Side-chain substitutions in a minibinder against an anti-sigma factor antagonist

A lysine on a loop stood out in the otherwise helical site on our target, an anti-sigma factor antagonist from Bacillaceae. Beside it lay a hydrophobic surface, facing a minibinder of 83 residues. Nothing here was measured in an experiment: the structures and the effects on binding were all predicted by computation.

Target sequence: MEMRQGAICTLTWTEDITLNNVESFRQALEQLLTERADQLIVNMEAVSYINSAGLGMIADSVMAARARQKELVVAGVKGSLAEIFHIVKFSSFIKLFATEKEAIDYFSGE

Starting binder sequence: SNFLNGLTPKEQVQALEAALKKRLGDKYSEVEGEVRKLAEETGIDDKESFLIYLSRVFDWAKKNGNEDAMGVVIKFIIAVLVN

Structure prediction before any mutation:
């Protein structure tokens, strides 16, 4: 886990999200939500698998960010991860990007 | 874990309605009619028809800009699809 701060705050998660680490993932998301930045990125470029609890935590974090007038987006959504995110309607609920660069460009562009 | 395990189709619909009421509070009245109408129109009697119902409620909530309802419905979709 790595967190970078600035005008945009990025949480980089580097492990598959499973029963063994999902509580750590929840705590990292909660920490991200408390950062001063209003533009938040969860970078999952190194993640190939996420369980249902992890998906639920992402959904909860998006709602919590919106309640605090922040925007949380997810980067690294490609391949099988993109398919799971589409099936559970994340593609219609959250801004999703294949790379962190694209997410940063979204916040910096227009 | 799957909080829908052991629930009948009717109980699953009731669970969604309860979750929406809890999340939306007083604003539940704004969605209640359509949520019930879609349940009647879909004819929910198994996992697949419940998923169709959830998708329809999600699409309606999105069309109406109700992000809290969208978030509740997504958690149910995850519970149906991902175990």
């Amino acid at each position: 886990m790595e967190m970078r701060q600035g005008a945009i705050c990025t949480l980089t998660w580097t492990e598959d999200i499973t029963l063994n680490n999902v509580e750590s993932f929840r705590q990292a998301l909660e920490q991200l939500l408390t950062e001063r930045a209003d533009q938040l990125i969860v970078n999952m470029e190194a993640v190939s698998y996420i369980n249902s609890a992890g998906l639920g935590m992402i959904a909860d974090s998006v709602m919590a960010a919106r309640a605090r007038q922040k925007e949380l987006v997810v980067a690294g959504v490609k391949g099988s991860l993109a398919e799971i995110f589409h099936i559970v309607k994340f593609s219609s609920f959250i801004k999703l990007f294949a790379t962190e660069k694209e997410a940063i460009d979204y916040f910096s562009g227009e | 874990s799957n909080f829908l395990n052991g629930l009948t189709p009717k109980e699953q619909v009731q669970a969604l309605e309860a979750a929406l009421k809890k999340r939306l509070g007083d604003k539940y009245s704004e969605v209640e009619g359509e949520v019930r109408k879609l349940a009647e129109e879909t004819g929910i009697d198994d996992k697949e028809s419940f998923l169709i119902y959830l998708s329809r409620v999600f699409d309606w909530a999105k069309k109406n800009g109700n992000e809290d309802a969208m978030g509740v419905v997504i958690k149910f979709i995850i519970a149906v699809l991902v175990n």

That lysine was the target's K89, and the hydrophobic surface included L55, V88, F90 and F93. The binder's fourth helix made most of the contacts, while its third helix met target K89 and S92. Each trial made one substitution in the working design, meaning the best design so far, and was judged against it.

We begin with F58->H, in the binder's third helix, where the phenylalanine rested against target K89 and S92. The variant was predicted to bind worse. Histidine kept the K89 contact and formed a hydrogen bond to S92, which apparently did not make up for losing the larger, more hydrophobic ring.

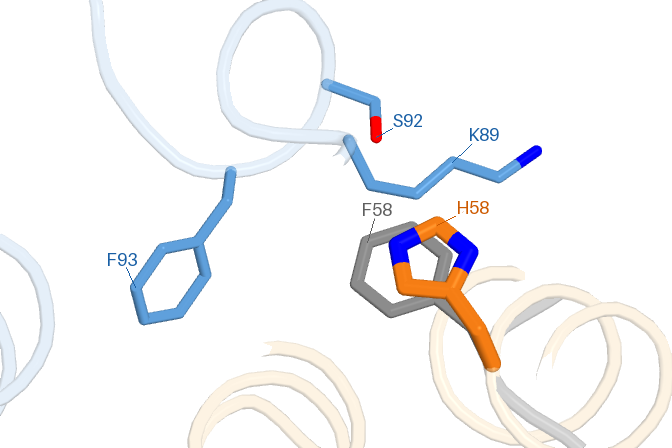
F58->H beside target K89, S92 and F93, with the old side chain in gray, the new one in orange and target residues in blue. Dashes in these pictures mark polar contacts in a single prediction; only those that persist from model to model count as bonds in the text.

In the fourth helix, I74->L changed a binder residue that lay against target K89, F90 and F93. Computed binding went down. Leucine kept those partners, but binder I78 lost target F90, while binder L81 gained target V88. Moving the branch point of the side chain may have unsettled the neighboring packing.

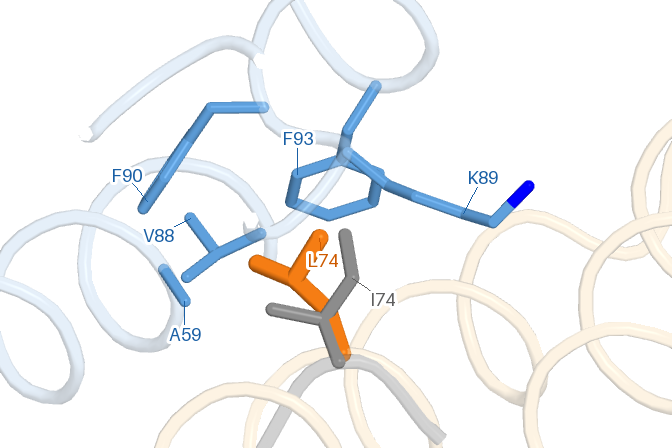
I74->L among target V88, K89, F90 and F93.

R23->Y took us to the binder's first helix, where the arginine only grazed target M63. This substitution was predicted to stabilize the complex, and it entered the working design. Tyrosine settled against M63, probably because an aromatic face suits the flexible, sulfur-containing side chain of methionine.

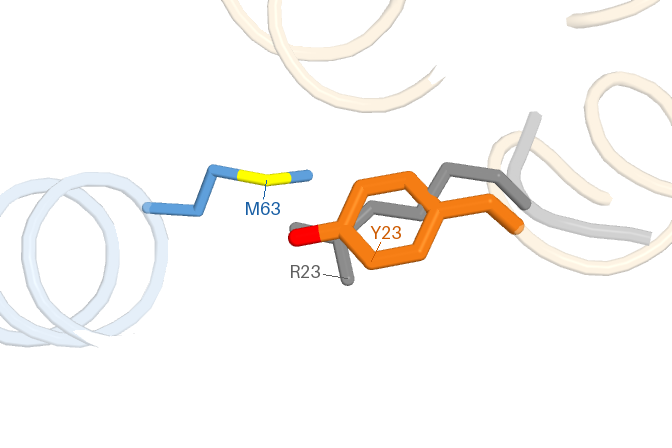
R23->Y next to target M63.

Next came I52->K, at a position in the binder's third helix with no steady target contact. The result was a better predicted binder, so K52 was carried forward with Y23. The lysine made no steady contact either, leaving the gain unexplained by the interface.

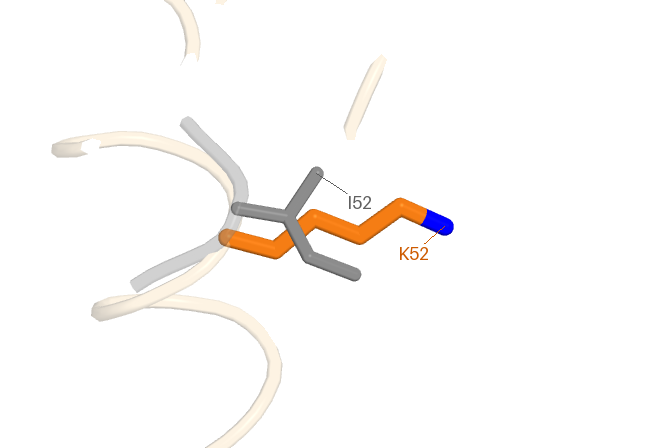
I52->K, with no target residue near enough to be drawn.

I78->L altered a residue of the binder's fourth helix that touched target S52, L55, V88 and F90. Computed binding fell sharply. Leucine lost S52, and binder V82 lost target L55, although binder D59 gained a salt bridge to target K89. Since leucine and isoleucine are isomers, this spot seemed sensitive to shape as well as hydrophobicity.

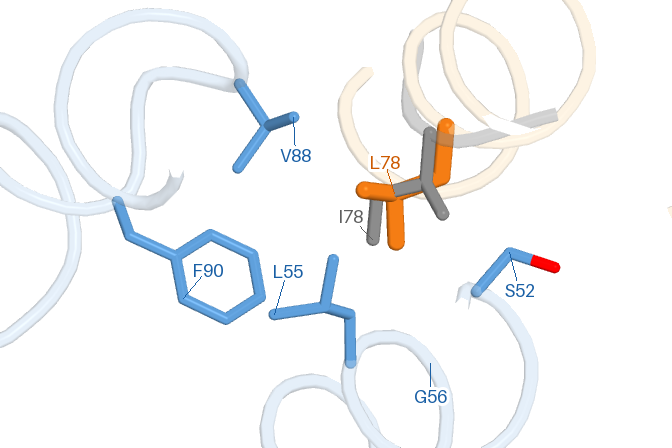
I78->L facing target S52, L55, V88 and F90.

One position earlier in the binder, I77->W replaced an isoleucine that leaned on target V88. The variant was predicted to bind far worse. Tryptophan contacted target V88 and K89 and hydrogen-bonded to the backbone of I87, but binder K62 lost target S92 and binder V82 lost target L55. Accommodating the bulky ring likely disturbed the fit elsewhere.

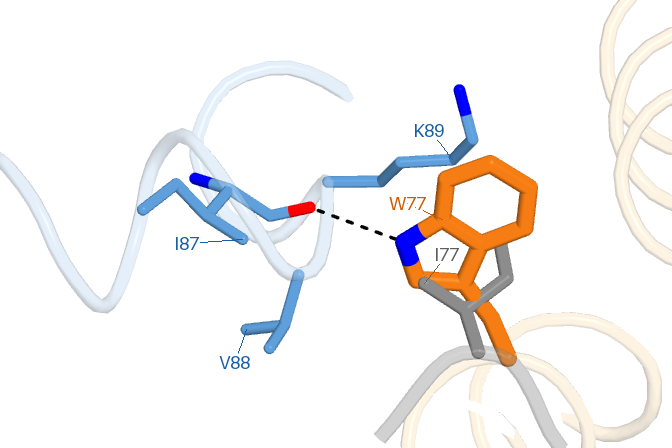
I77->W alongside target I87, V88 and K89.

K75->I exchanged a lysine in the binder's fourth helix that lay against target D60 and formed a salt bridge with it. This gave a poorer predicted binder. Isoleucine touched target G56 instead, and that small nonpolar contact was presumably worth less than the charge pair.

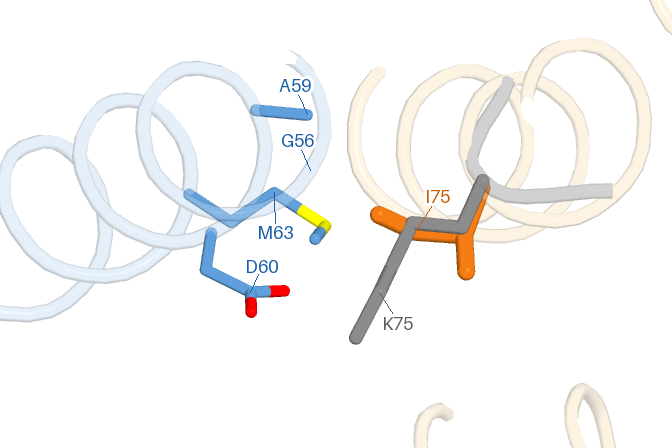
K75->I near target G56, A59 and D60.

A turn back along that helix, G71->N added a side chain where the binder's glycine had only brushed target M63 and F93. It was predicted to destabilize the complex greatly. Asparagine made just glancing contact with target A59 and D60. Binder Y23, E67 and I74 lost their packing against target M63, R66 and K89, respectively, although binder D59 gained a salt bridge to K89. A polar amide without a good partner may have been costly here.

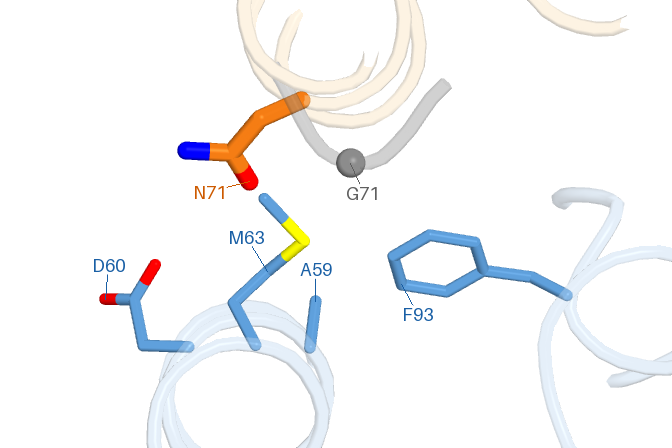
G71->N opposite target A59, D60, M63 and F93.

V82->F sat near the end of the binder's fourth helix, where valine met target S52 and L55. Computed binding went up, and F82 joined Y23 and K52 in the working design. Phenylalanine had the same partners, and binder I77 now reached target K89 as well. The larger ring probably covered this patch more fully.

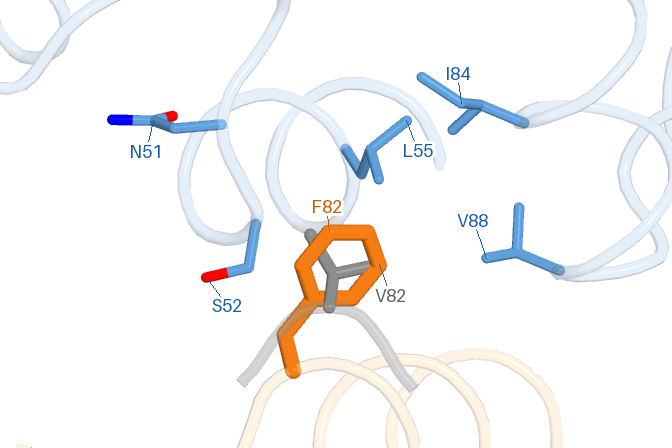
V82->F with target S52, L55, I84 and V88.

Back in the third helix, F58->I replaced the binder's ring against target K89 and S92 with a branched aliphatic group. The variant was a much poorer predicted binder. Isoleucine retained only K89, and binder K62 also lost target S92, though binder M70 picked it up. Hydrophobic character alone appeared insufficient at this position.

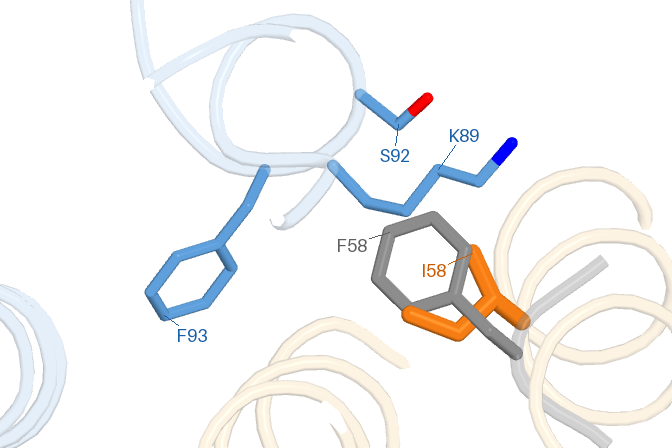
F58->I beside target K89, S92 and F93.

F58->D put a negative charge in place of that same binder phenylalanine, next to target K89 and S92. It was predicted to bind worse. Aspartate scarcely reached K89 and formed no salt bridge, so the ring's packing was apparently given up with little in return.

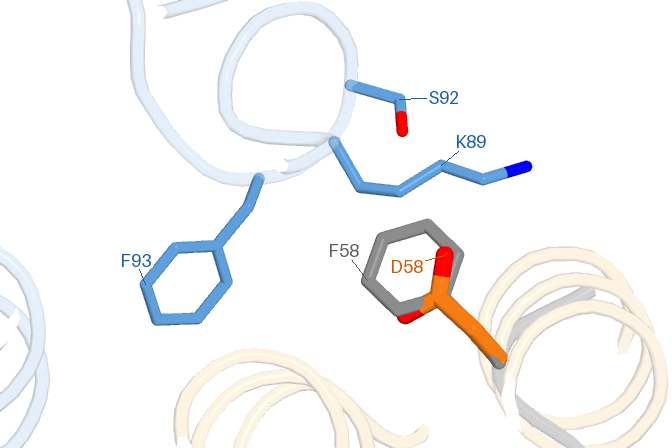
F58->D near target K89, S92 and F93.

I74->V shortened the binder's fourth-helix residue that contacted target K89, F90 and F93. Computed binding was about unchanged, and the working design kept isoleucine. Valine held both target phenylalanines but lost K89, while binder F58 gained target F93. Valine branches at the beta carbon, as isoleucine does and leucine does not, which may explain why it was tolerated.

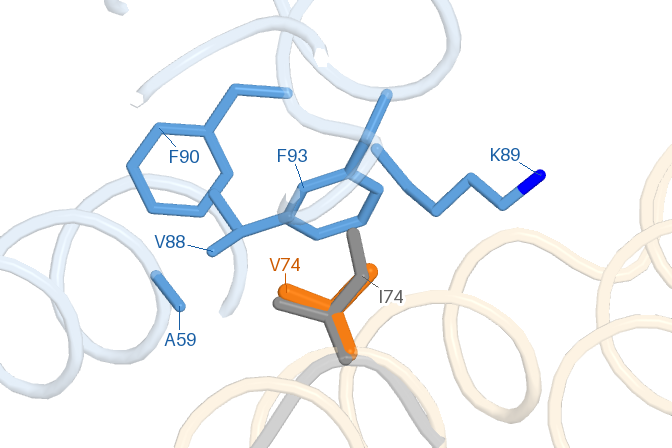
I74->V among target V88, K89, F90 and F93.

With F82->L, the binder's ring on target S52 and L55 gave way to a smaller side chain. The substitution was predicted to destabilize the complex. Leucine touched only S52, and binder I77 came away from target K89. Together with the earlier valine, this suggested that the end of the fourth helix benefited from a broad aromatic surface.

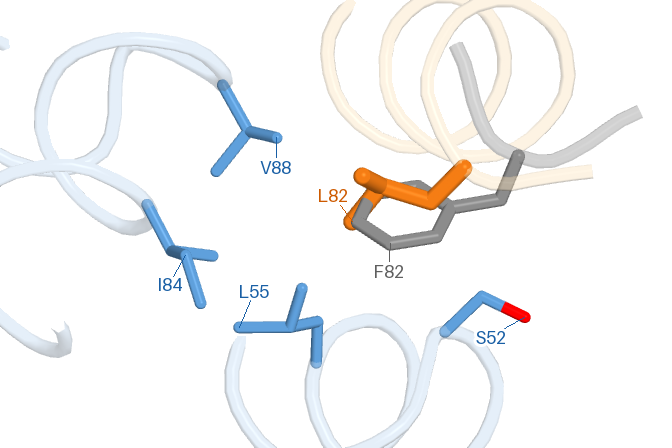
F82->L with target S52, L55, I84 and V88.

Toward the other end of that helix, E67->S removed a binder glutamate that rested on target R66 in a salt bridge. The variant was predicted to bind about as well, and E67 stayed. Serine formed a hydrogen bond with R66, which plausibly compensated for the lost charge pair.

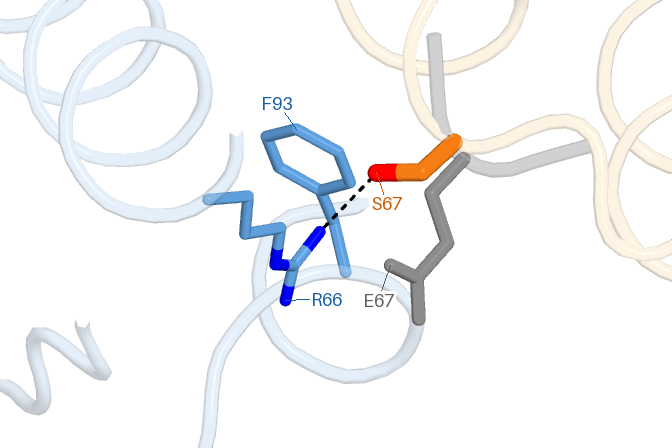
E67->S near target R66 and F93.

S55->A took a hydroxyl off the binder's third helix. This serine had hydrogen-bonded to target K89 in the starting design, but only skimmed it in the working design. Computed binding held roughly steady, and serine was retained. Alanine had no lasting target contact, and binder I77 lost target K89. The hydroxyl seemed to contribute little by this stage.

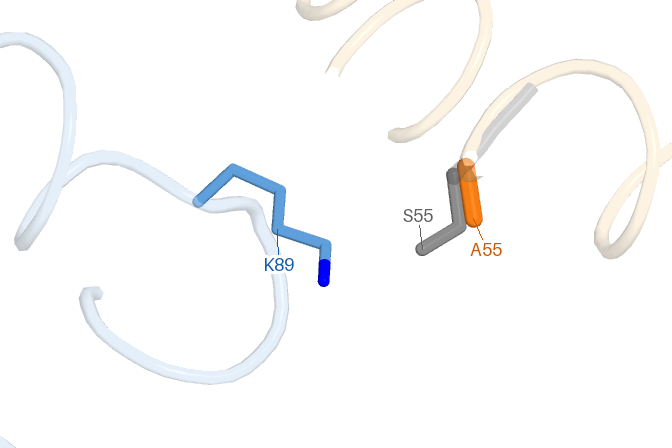
S55->A next to target K89.

G71->L returned to the glycine in the binder's fourth helix, with its faint contacts to target M63 and F93. The predicted stability of the complex hardly changed, so glycine remained. Leucine nestled against target A59, M63 and F93, and binder E67 gained M63. However, binder Y23 lost its packing with M63, as did binder K75 with target D60. There was evidently room for a side chain, but the gains and losses may have cancelled.

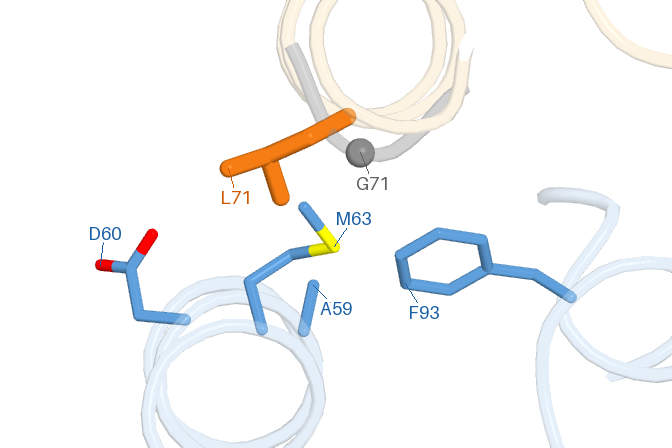
G71->L opposite target A59, D60, M63 and F93.

I78->P placed proline where the binder's isoleucine met target S52, L55, V88 and F90. This design was predicted to bind much worse. Proline kept all but F90. Elsewhere, binder K62 lost target S92, while binder F58, D59 and K75 gained contacts with target F93, K89 and G56, respectively. Proline lacks the backbone hydrogen used in helical bonding, so it probably strained the fourth helix while also filling the site less well.

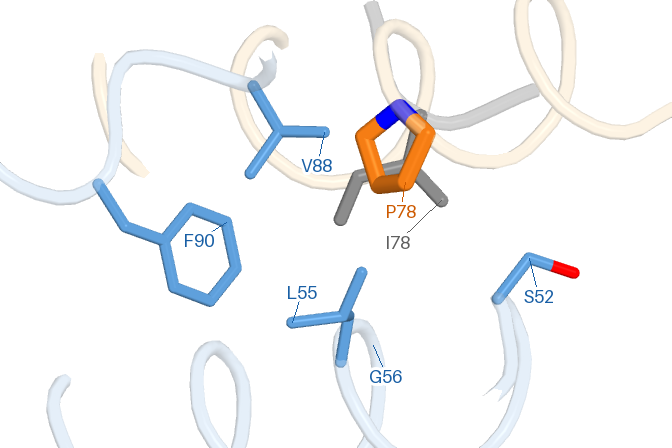
I78->P facing target S52, L55, V88 and F90.

F58->Q swapped the binder's third-helix ring, lying on target K89 and S92, for a flexible amide. Computed binding dropped steeply. Glutamine made only marginal contact with target K89, S92 and F93, although binder L81 gained target V88. Loss of the phenyl ring's packing was again the likely cause, but the contacts did not explain why glutamine and isoleucine cost more than aspartate.

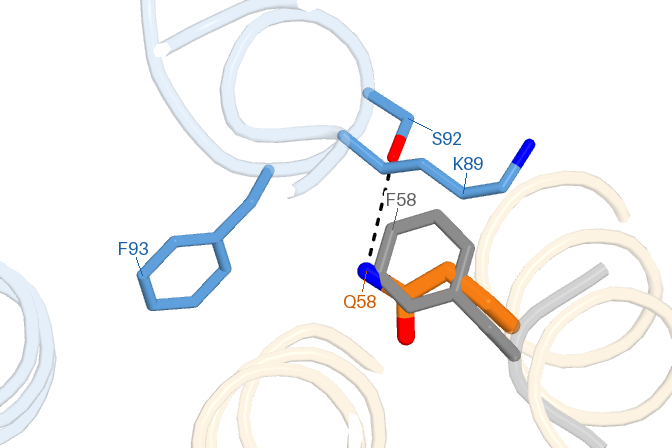
F58->Q alongside target K89, S92 and F93.

G71->N was then tried with F82 in the working design, where the binder's glycine still lay just within reach of target M63 and F93. It gave a far poorer predicted binder. This time asparagine sat against M63, as did binder E67, and binder D59 formed a salt bridge with target K89. Binder Y23, K75 and I77 lost their packing with target M63, D60 and K89, respectively. Because the similarly sized leucine was tolerated, polarity was a likelier problem than bulk.

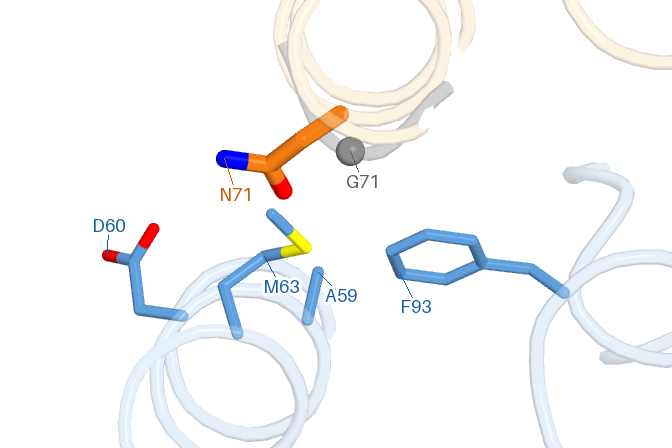
G71->N with target A59, D60, M63 and F93.

The best design overall carried R23->Y, I52->K and V82->F. It was predicted to bind far better than the starting design, and its interface was modelled with confidence.

Final binder sequence: SNFLNGLTPKEQVQALEAALKKYLGDKYSEVEGEVRKLAEETGIDDKESFLKYLSRVFDWAKKNGNEDAMGVVIKFIIAVLFN

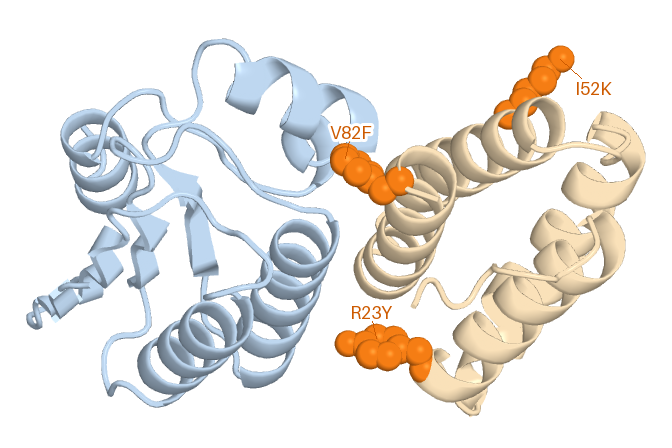
The whole final complex, with the target in pale blue, the binder in pale orange and the side chains from R23->Y, I52->K and V82->F as orange spheres.

So what did this target want from a binder? The predictions favored a closely fitted hydrophobic face on the fourth helix. That meant isoleucine at binder position 78 against target S52, L55, V88 and F90, and a beta-branched isoleucine or valine at 74 against target F90 and F93. Binder M70, I77 and L81 completed that face. Around it, aromatic rings did best: binder F58 on target K89 and S92, binder F82 on target S52 and L55, and binder Y23 on target M63.

Among the polar positions, the predictions favored keeping binder K75 paired with target D60, while either glutamate or serine at 67 served target R66. Binder position 55 accepted serine or alanine, and lysine was preferred to isoleucine at 52 for reasons the contacts did not reveal. Binder position 71 suited glycine or leucine. The choices to avoid, according to the predictions, were asparagine at 71, leucine at 74, tryptophan at 77, leucine or proline at 78, a smaller aliphatic residue at 82, and every replacement tried for the phenylalanine at 58.